Nanobody substitutions against a probable uroporphyrin-III C-methyltransferase

How does a nanobody grip a patch made mostly of loops and helical segments, where charged and nonpolar groups lie side by side? Covering nonpolar surface is favorable, but polar groups stripped of water need new partners. The site belongs to a probable uroporphyrin-III C-methyltransferase from Actinomycetes. All structures and outcomes here come from a structural model and are plausible predictions, untested by experiment.

Target sequence: MQPTVVRVARVADPAGPADGVRVLVERLWPRGTARTAVVLDGWYRGLAPSDELRTWYGHDPSRFAEFAERYRAELRETDRAAALDRLRELAAGGPVTLLTASGSPAISQAAVLAEVLTGEG

Starting nanobody: EVQLVESGGGLVQAGGSLRLSCAASGFTVSNYVMGWYRQAPGKQRVVVASIYRGGRTDYANSVKGRFTISRDNAKNTVYLQMNSLKPEDTAVYYCARILFFDSGDDVSWGQGTQVTVSS

This is the structural model for those sequences.
């Protein structure tokens, strides 16, 4: 098995040479972000957290551990399987960068999804 | 306005070669994943080759080793070199700009160019 490389960045960050395929993982297009300002290869909105979970989390660092647990549970639902499989196929072909609108990518859904994609392969 | 214009198709004997060209306007080819698809009569349109923003290429198994995708960023043009052609390669070939979505890829197409390989 080849190692999977999945990176996390903010949607507004400039693309870097190591980014590979850049995929947005937000349910809605980020507010205040012009499409022409973003280097984007894809958009997997169905893998974003539910609106209910996102609203509850509110980007509160003290809630991240519970958020991550609940988001992993959402990702295990059967209606996510095809989207996860397609994203894994992209990552098997080379590096993938998950883009988020969060100001703190390390405690974002993108960070959790990156762990799911690379966690024990 | 986005336009993709394919050229270079034609009739060729089995074992022969053709080079397809795709002139793009309205966008810069090096900023997107570009590809070649083909559609044989009565069949679905399928990808045969892709070239990624950084230059990585992918090929369908049926054409690997025979087809080469490339691009010339100065001419904003994508190419498909097709060698060792077989009758089963007969199809309309489409140049494509590709975005990856979970609901299915978003593909912008040219009008296509016919390739016919006679036995």
């Amino acid at each position: 098995m080849q190692p999977t490389v999945v990176r996390v960045a903010r949607v507004a960050d400039p693309a870097g040479p190591a980014d590979g395929v850049r995929v947005l993982v937000e349910r809605l297009w980020p507010r205040g972000t012009a499409r022409t300002a973003v280097v984007l290869d894809g958009w997997y909105r169905g893998l974003a957290p539910s609106d209910e979970l996102r609203t509850w989390y509110g980007h509160d660092p003290s809630r991240f551990a519970e958020f991550a647990e609940r988001y992993r549970a959402e990702l295990r639902e059967t209606d996510r399987a095809a989207a996860l499989d397609r994203l894994r196929e992209l990552a098997a072909g080379g590096p993938v960068t998950l883009l988020t609108a969060s100001g703190s990518p390390a405690i974002s859904q993108a960070a959790v999804l990156a762990e799911v994609l690379t966690g024990e392969g | 306005e986005v336009q993709l214009v394919e050229s270079g198709g034609g009739l060729v004997q089995a074992g022969g070669s053709l080079r397809l060209s795709c002139a793009a306007s309205g966008f810069t080819v090096s900023n997107y994943v570009m590809g070649w698809y083909r559609q044989a009569p009565g069949k679905q349109r399928v990808v045969v080759a892709s070239i990624y923003r950084g230059g990585r290429t992918d090929y369908a198994n049926s054409v690997k080793g025979r087809f080469t995708i490339s691009r010339d960023n100065a001419k904003n043009t994508v190419y498909l070199q097709m060698n060792s052609l077989k009758p089963e390669d007969t199809a309309v070939y489409y140049c494509a700009r590709i975005l990856f979505f979970d609901s299915g890829d978003d593909v912008s197409w040219g009008q296509g160019t016919q390739v016919t390989v006679s036995s």

Numbering is sequential along each chain, with no antibody scheme. Each candidate is made from, and compared with, the best design so far, called the reference.

1. S to R at position 30 in CDR1 and R to A at position 53 in CDR2 are together predicted to strengthen binding. Binder R30 now rests on target V39. The old R53 forms a salt bridge with target D41 but sits near the like charge of target R22, whereas A53 hydrogen-bonds to D41 through its backbone. Binder N31 gains hydrogen bonds to target R35, T36 and L40, while binder F100 leaves target L90. Removing the long arginine may let CDR1 settle, though neither substitution is isolated. This becomes the reference.

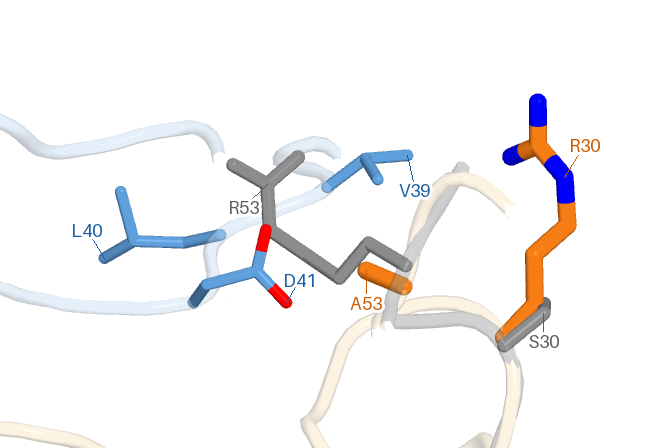
R to A at position 53 and S to R at position 30, with the old binder laid onto the new pose, old side chains gray, new ones orange and target V39, L40 and D41 blue. Here and below, any dashes link polar atoms that lie close in one sampled model; a bond that most other predictions lack is treated as absent in the text.

2. With V to Y at position 33, A to N at position 53 and L to Y at position 99, the candidate underperforms in silico. Position 33 moves from target D41 to V21, N53 touches target V39 instead of bonding to D41, and Y99 in CDR3 keeps leucine's partners. The pose shifts and binder N31 loses its hydrogen bonds, suggesting that the added bulk unseats CDR1.

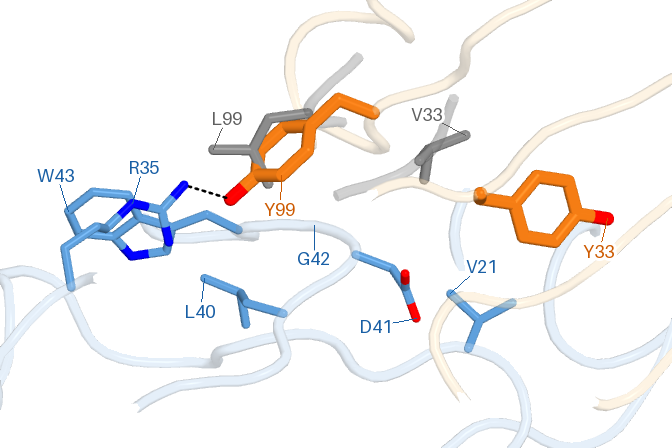
L to Y at position 99 and V to Y at position 33, near target V21, L40, D41 and G42.

3. R to K at position 30 is predicted to be harmless. Lysine keeps the charge but only grazes target V39, so arginine's contact there probably contributes little. The reference keeps R30.

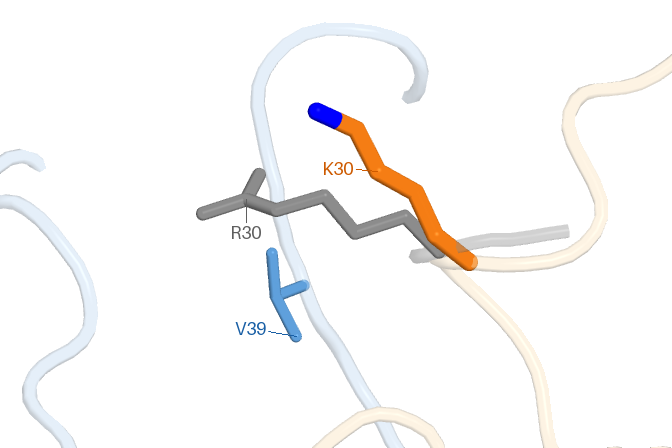
R to K at position 30, beside target V39.

4. Y to D at position 52 is predicted to weaken binding greatly. In the reference, this CDR2 ring lies against target V21 and D41. The candidate has no reliable pose, but a likely explanation is that aspartate uncovers the valine and brings negative charge toward D41.

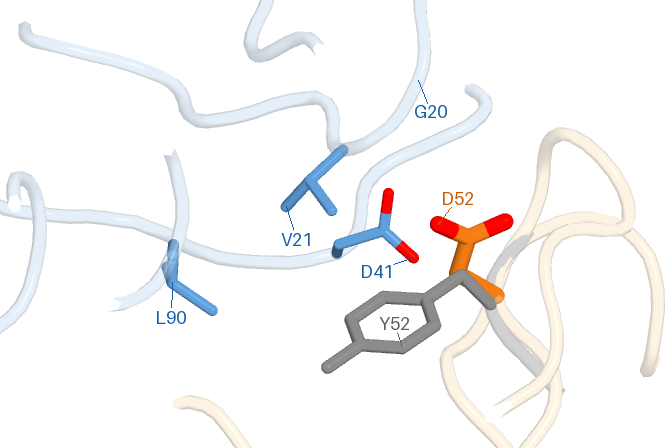
Y to D at position 52, laid onto the reference pose, with target G20, V21, D41 and L90.

5. The modelled interface deteriorates with N to G at position 31. Asparagine lies against target V38 and V39 and hydrogen-bonds to the T36 backbone, while its own backbone bonds to target R35 and L40. Glycine keeps only the R35 bond, so the side chain may also help hold the main chain in place.

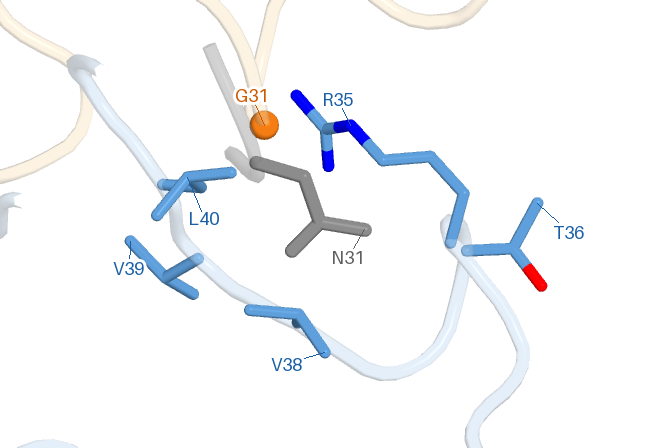
N to G at position 31, with target R35, T36, V38, V39 and L40.

6. A to H at position 53 is predicted to be harmful. Histidine keeps the backbone bond to target D41, adds a side-chain bond to it and touches target R22 and V39. However, binder N31 loses its bonds to target R35, T36 and L40. Local gains here apparently cost more valuable contacts in the neighboring loop.

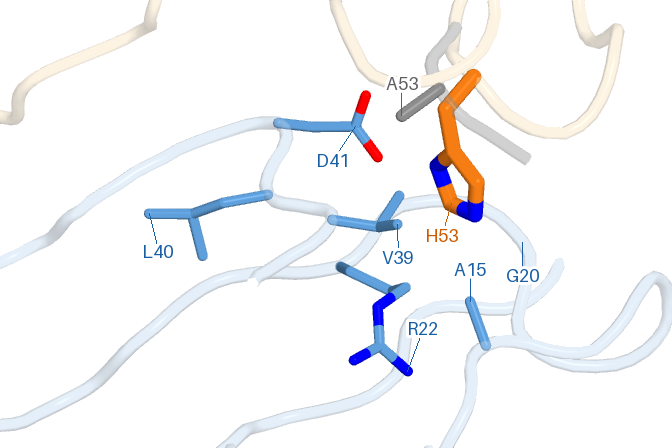
A to H at position 53, near target R22, V39 and D41.

7. Combining A to R at position 53 with I to L at position 98 gives a candidate predicted to bind far more weakly. In the reference, A53 bonds to target D41 and I98 has no lasting target contact. The candidate cannot be placed with confidence. Since the starting design does adopt a pose with R53, arginine alone may not explain this.

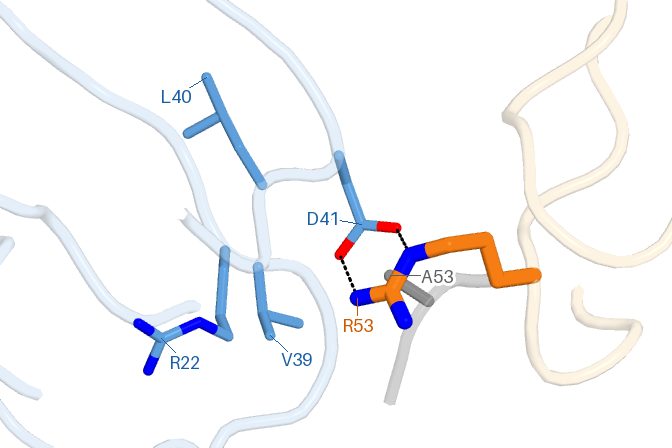
A to R at position 53, near target R22, V39, L40 and D41.

8. N to S at position 31 underperforms in silico. Like glycine, serine retains only the backbone bond to target R35, and a new bond from the binder F101 backbone to target R86 does not compensate. Serine is polar, but probably too short to reach asparagine's partners.

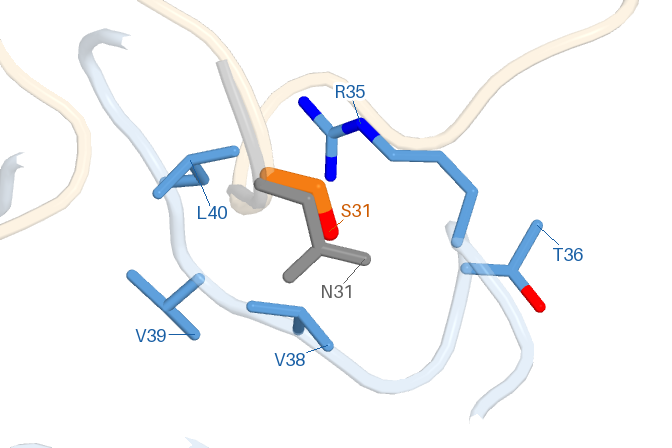
N to S at position 31, with target R35, T36, V38, V39 and L40.

9. F to L at position 101 is predicted to strengthen binding greatly. Both side chains lie against target W43, but with leucine, binder D105 forms a salt bridge to target R86. The smaller residue may let CDR3 sit more favorably while preserving nonpolar contact with the tryptophan. This candidate is the new reference.

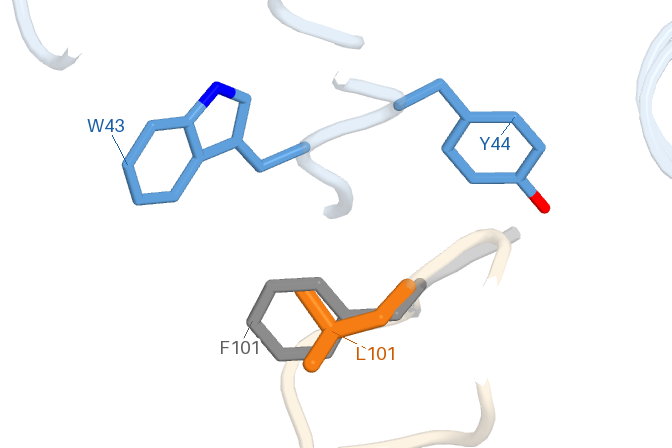
F to L at position 101, beside target W43 and Y44.

10. With N to F at position 31, the nanobody is predicted to bind more weakly. Phenylalanine preserves the backbone bonds to target R35 and L40 and the contact with V38 and V39. Its ring touches target T36 but cannot replace the amide's hydrogen bond there, which probably accounts for the loss.

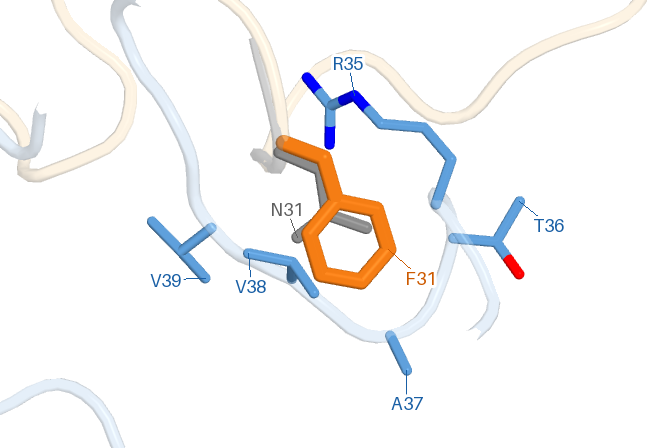
N to F at position 31, along target R35 through V39.

11. Y to F at position 32, R to H at position 56 and F to R at position 100 are jointly predicted to be very harmful. In the reference, Y32 leans on target R35, and R56 bonds to the target L90 backbone and touches G93. Binder F100 pairs its backbone with target D41 and W43 and contacts D41, R86 and L90. No dependable pose emerges, so the cause remains unassigned.

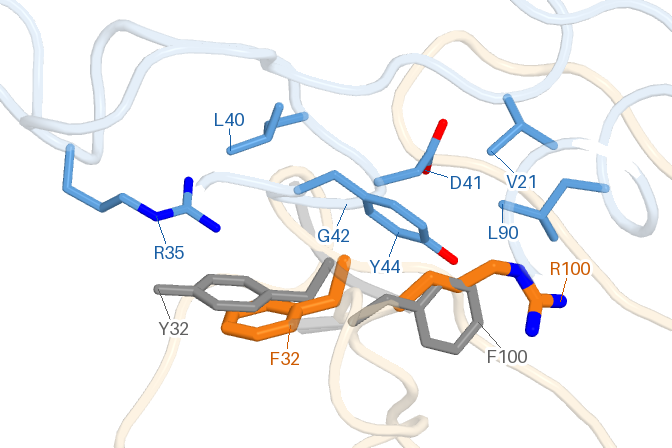
F to R at position 100 and Y to F at position 32, with target R35, D41, G42 and L90.

12. After Y to D at position 32 and R to T at position 56, the modelled interface deteriorates sharply. The pose is uncertain. Aspartate could in principle attract target R35, but it lacks the ring that lies against that arginine, and threonine probably cannot reach the target L90 backbone.

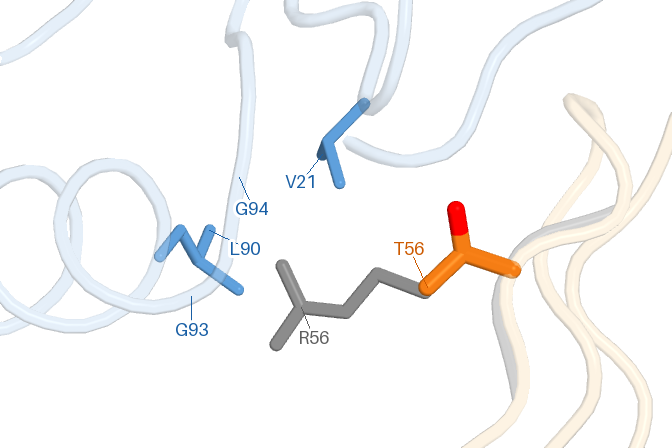
R to T at position 56, laid onto the reference pose, with target V21, L90, G93 and G94.

13. The candidate with V to F at position 29, R to S at position 30 and S to D at position 103 outperforms the reference in silico. Position 29 has no persistent target contact, position 30 still only brushes target V39, and D103 just reaches target R86, whose charge it complements. Elsewhere, binder N31 and D102 gain hydrogen bonds to the backbones of target V38 and R45, respectively. N31 loses its bond to target R35, and binder L99 and F100 stop resting against target D41. The benefit may come indirectly through loop shape, and no single substitution can be credited. All three are carried forward.

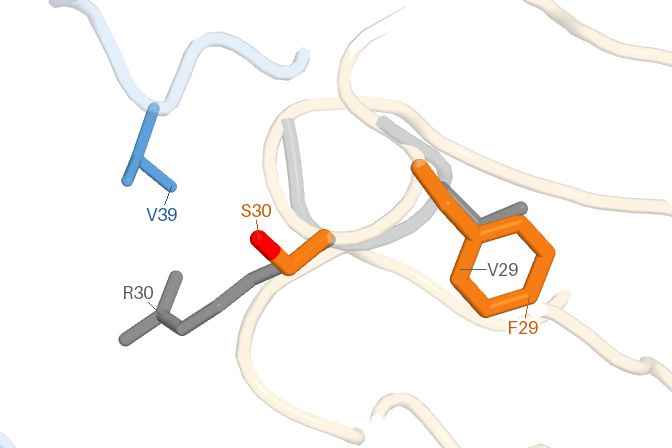
R to S at position 30 and V to F at position 29, with target V39.

14. F to R at position 100 is predicted to leave binding about unchanged. The backbone bonds to target D41 and W43 persist. Arginine touches D41 but approaches the like charge of target R86, to which binder G104 gains a backbone bond. In this reference, the position seems to work mainly through its backbone. F100 stays.

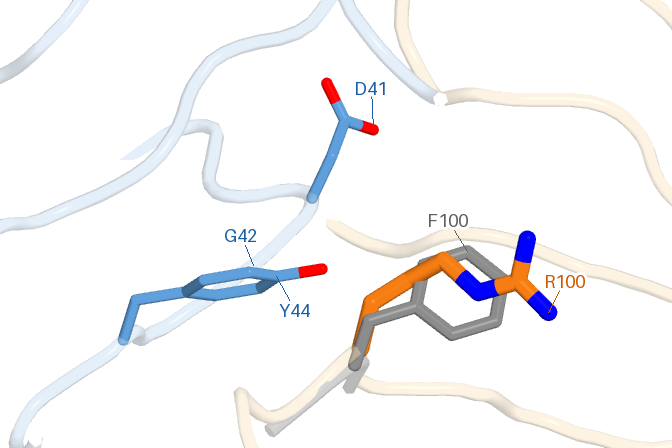
F to R at position 100, near target D41, G42 and Y44.

15. Together, Y to F at position 32 and R to N at position 56 are predicted to weaken binding. F32 touches target R35 and T36 but lacks the hydroxyl that bonds to R35. N56 gives up target L90 and G93 and only skims V21. Binder N31 also loses its bond to target V38. Any of these losses could contribute.

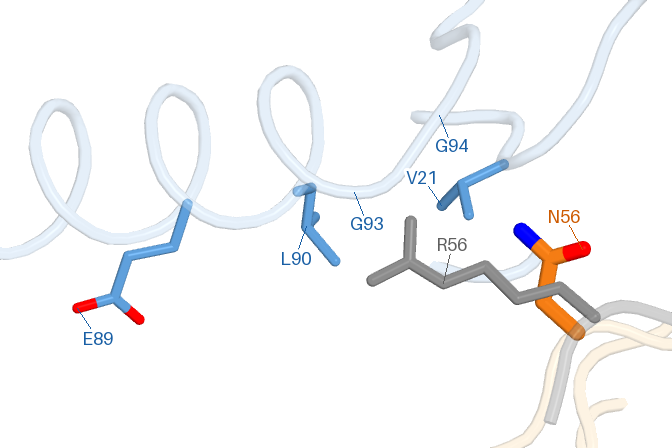
R to N at position 56, with target V21, L90 and G93.

16. A to E at position 53, paired with F to G at position 100, underperforms severely in silico. Both original residues make backbone bonds to target D41, and the candidate has no trustworthy pose. Glutamate may repel D41, while glycine may leave CDR3 too flexible to pair with the target backbone.

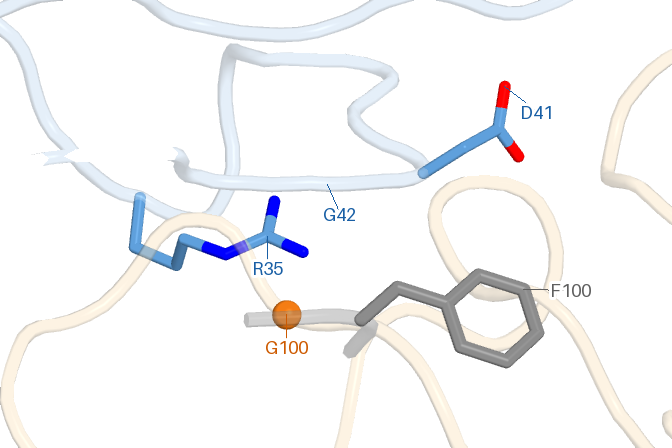
F to G at position 100, laid onto the reference pose, with target R35, D41 and G42.

17. For N to L at position 31 with R to I at position 56, binding is predicted to be much weaker. L31 keeps the nonpolar contacts and the backbone pairing with target L40, but loses the hydrogen bonds to target T36 and V38. I56 touches target G20 in place of V21, L90 and G93. Both substitutions remove side-chain bonds to the target backbone, a plausible shared cause.

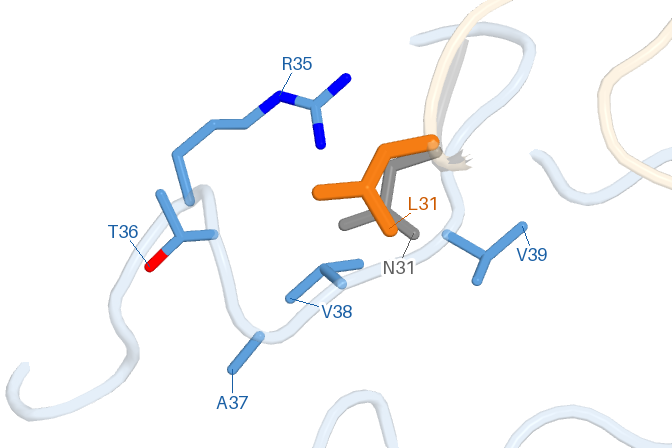
N to L at position 31, along target R35 through V39.

The best design overall is candidate 13, which has a confidently modelled interface and is predicted to bind far more tightly than the start. It carries V to F at position 29, R to A at position 53, F to L at position 101 and S to D at position 103, with position 30 back at serine.

Final sequence: EVQLVESGGGLVQAGGSLRLSCAASGFTFSNYVMGWYRQAPGKQRVVVASIYAGGRTDYANSVKGRFTISRDNAKNTVYLQMNSLKPEDTAVYYCARILFLDDGDDVSWGQGTQVTVSS

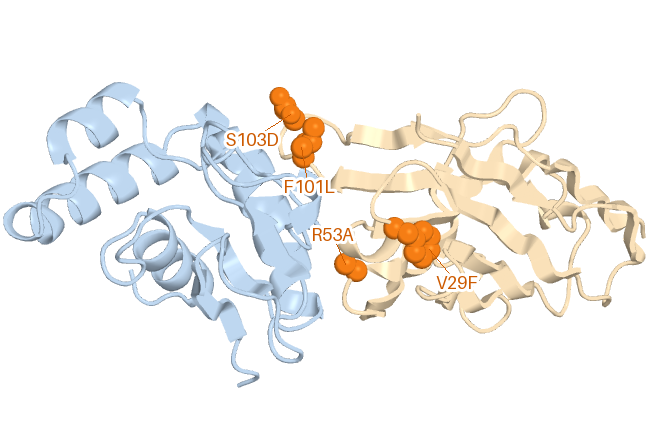
The whole final complex, with the target pale blue, the binder pale orange and side chains that differ from the start as orange spheres.

The predictions favor a binder that satisfies the target's exposed backbone from T36 to G46. In CDR1 they favor asparagine at position 31, which bonds to target T36, V38 and L40. In CDR3, position 100 pairs its backbone with target D41 and W43, accepting phenylalanine or arginine in the final design, and D102 bonds to the backbone of target R45 and G46. Leucine is preferred to phenylalanine at position 101, against target W43.

Around these contacts, the predictions favor tyrosine at position 52, over target V21, D41 and L90, and a small alanine at position 53. Binder Y32 and R56 appear worth keeping for their bonds to target R35 and L90, although neither is changed alone. The changes to avoid are a shorter or nonpolar side chain at position 31, aspartate at position 52, and bulk at position 53, even when that bulk adds contacts of its own.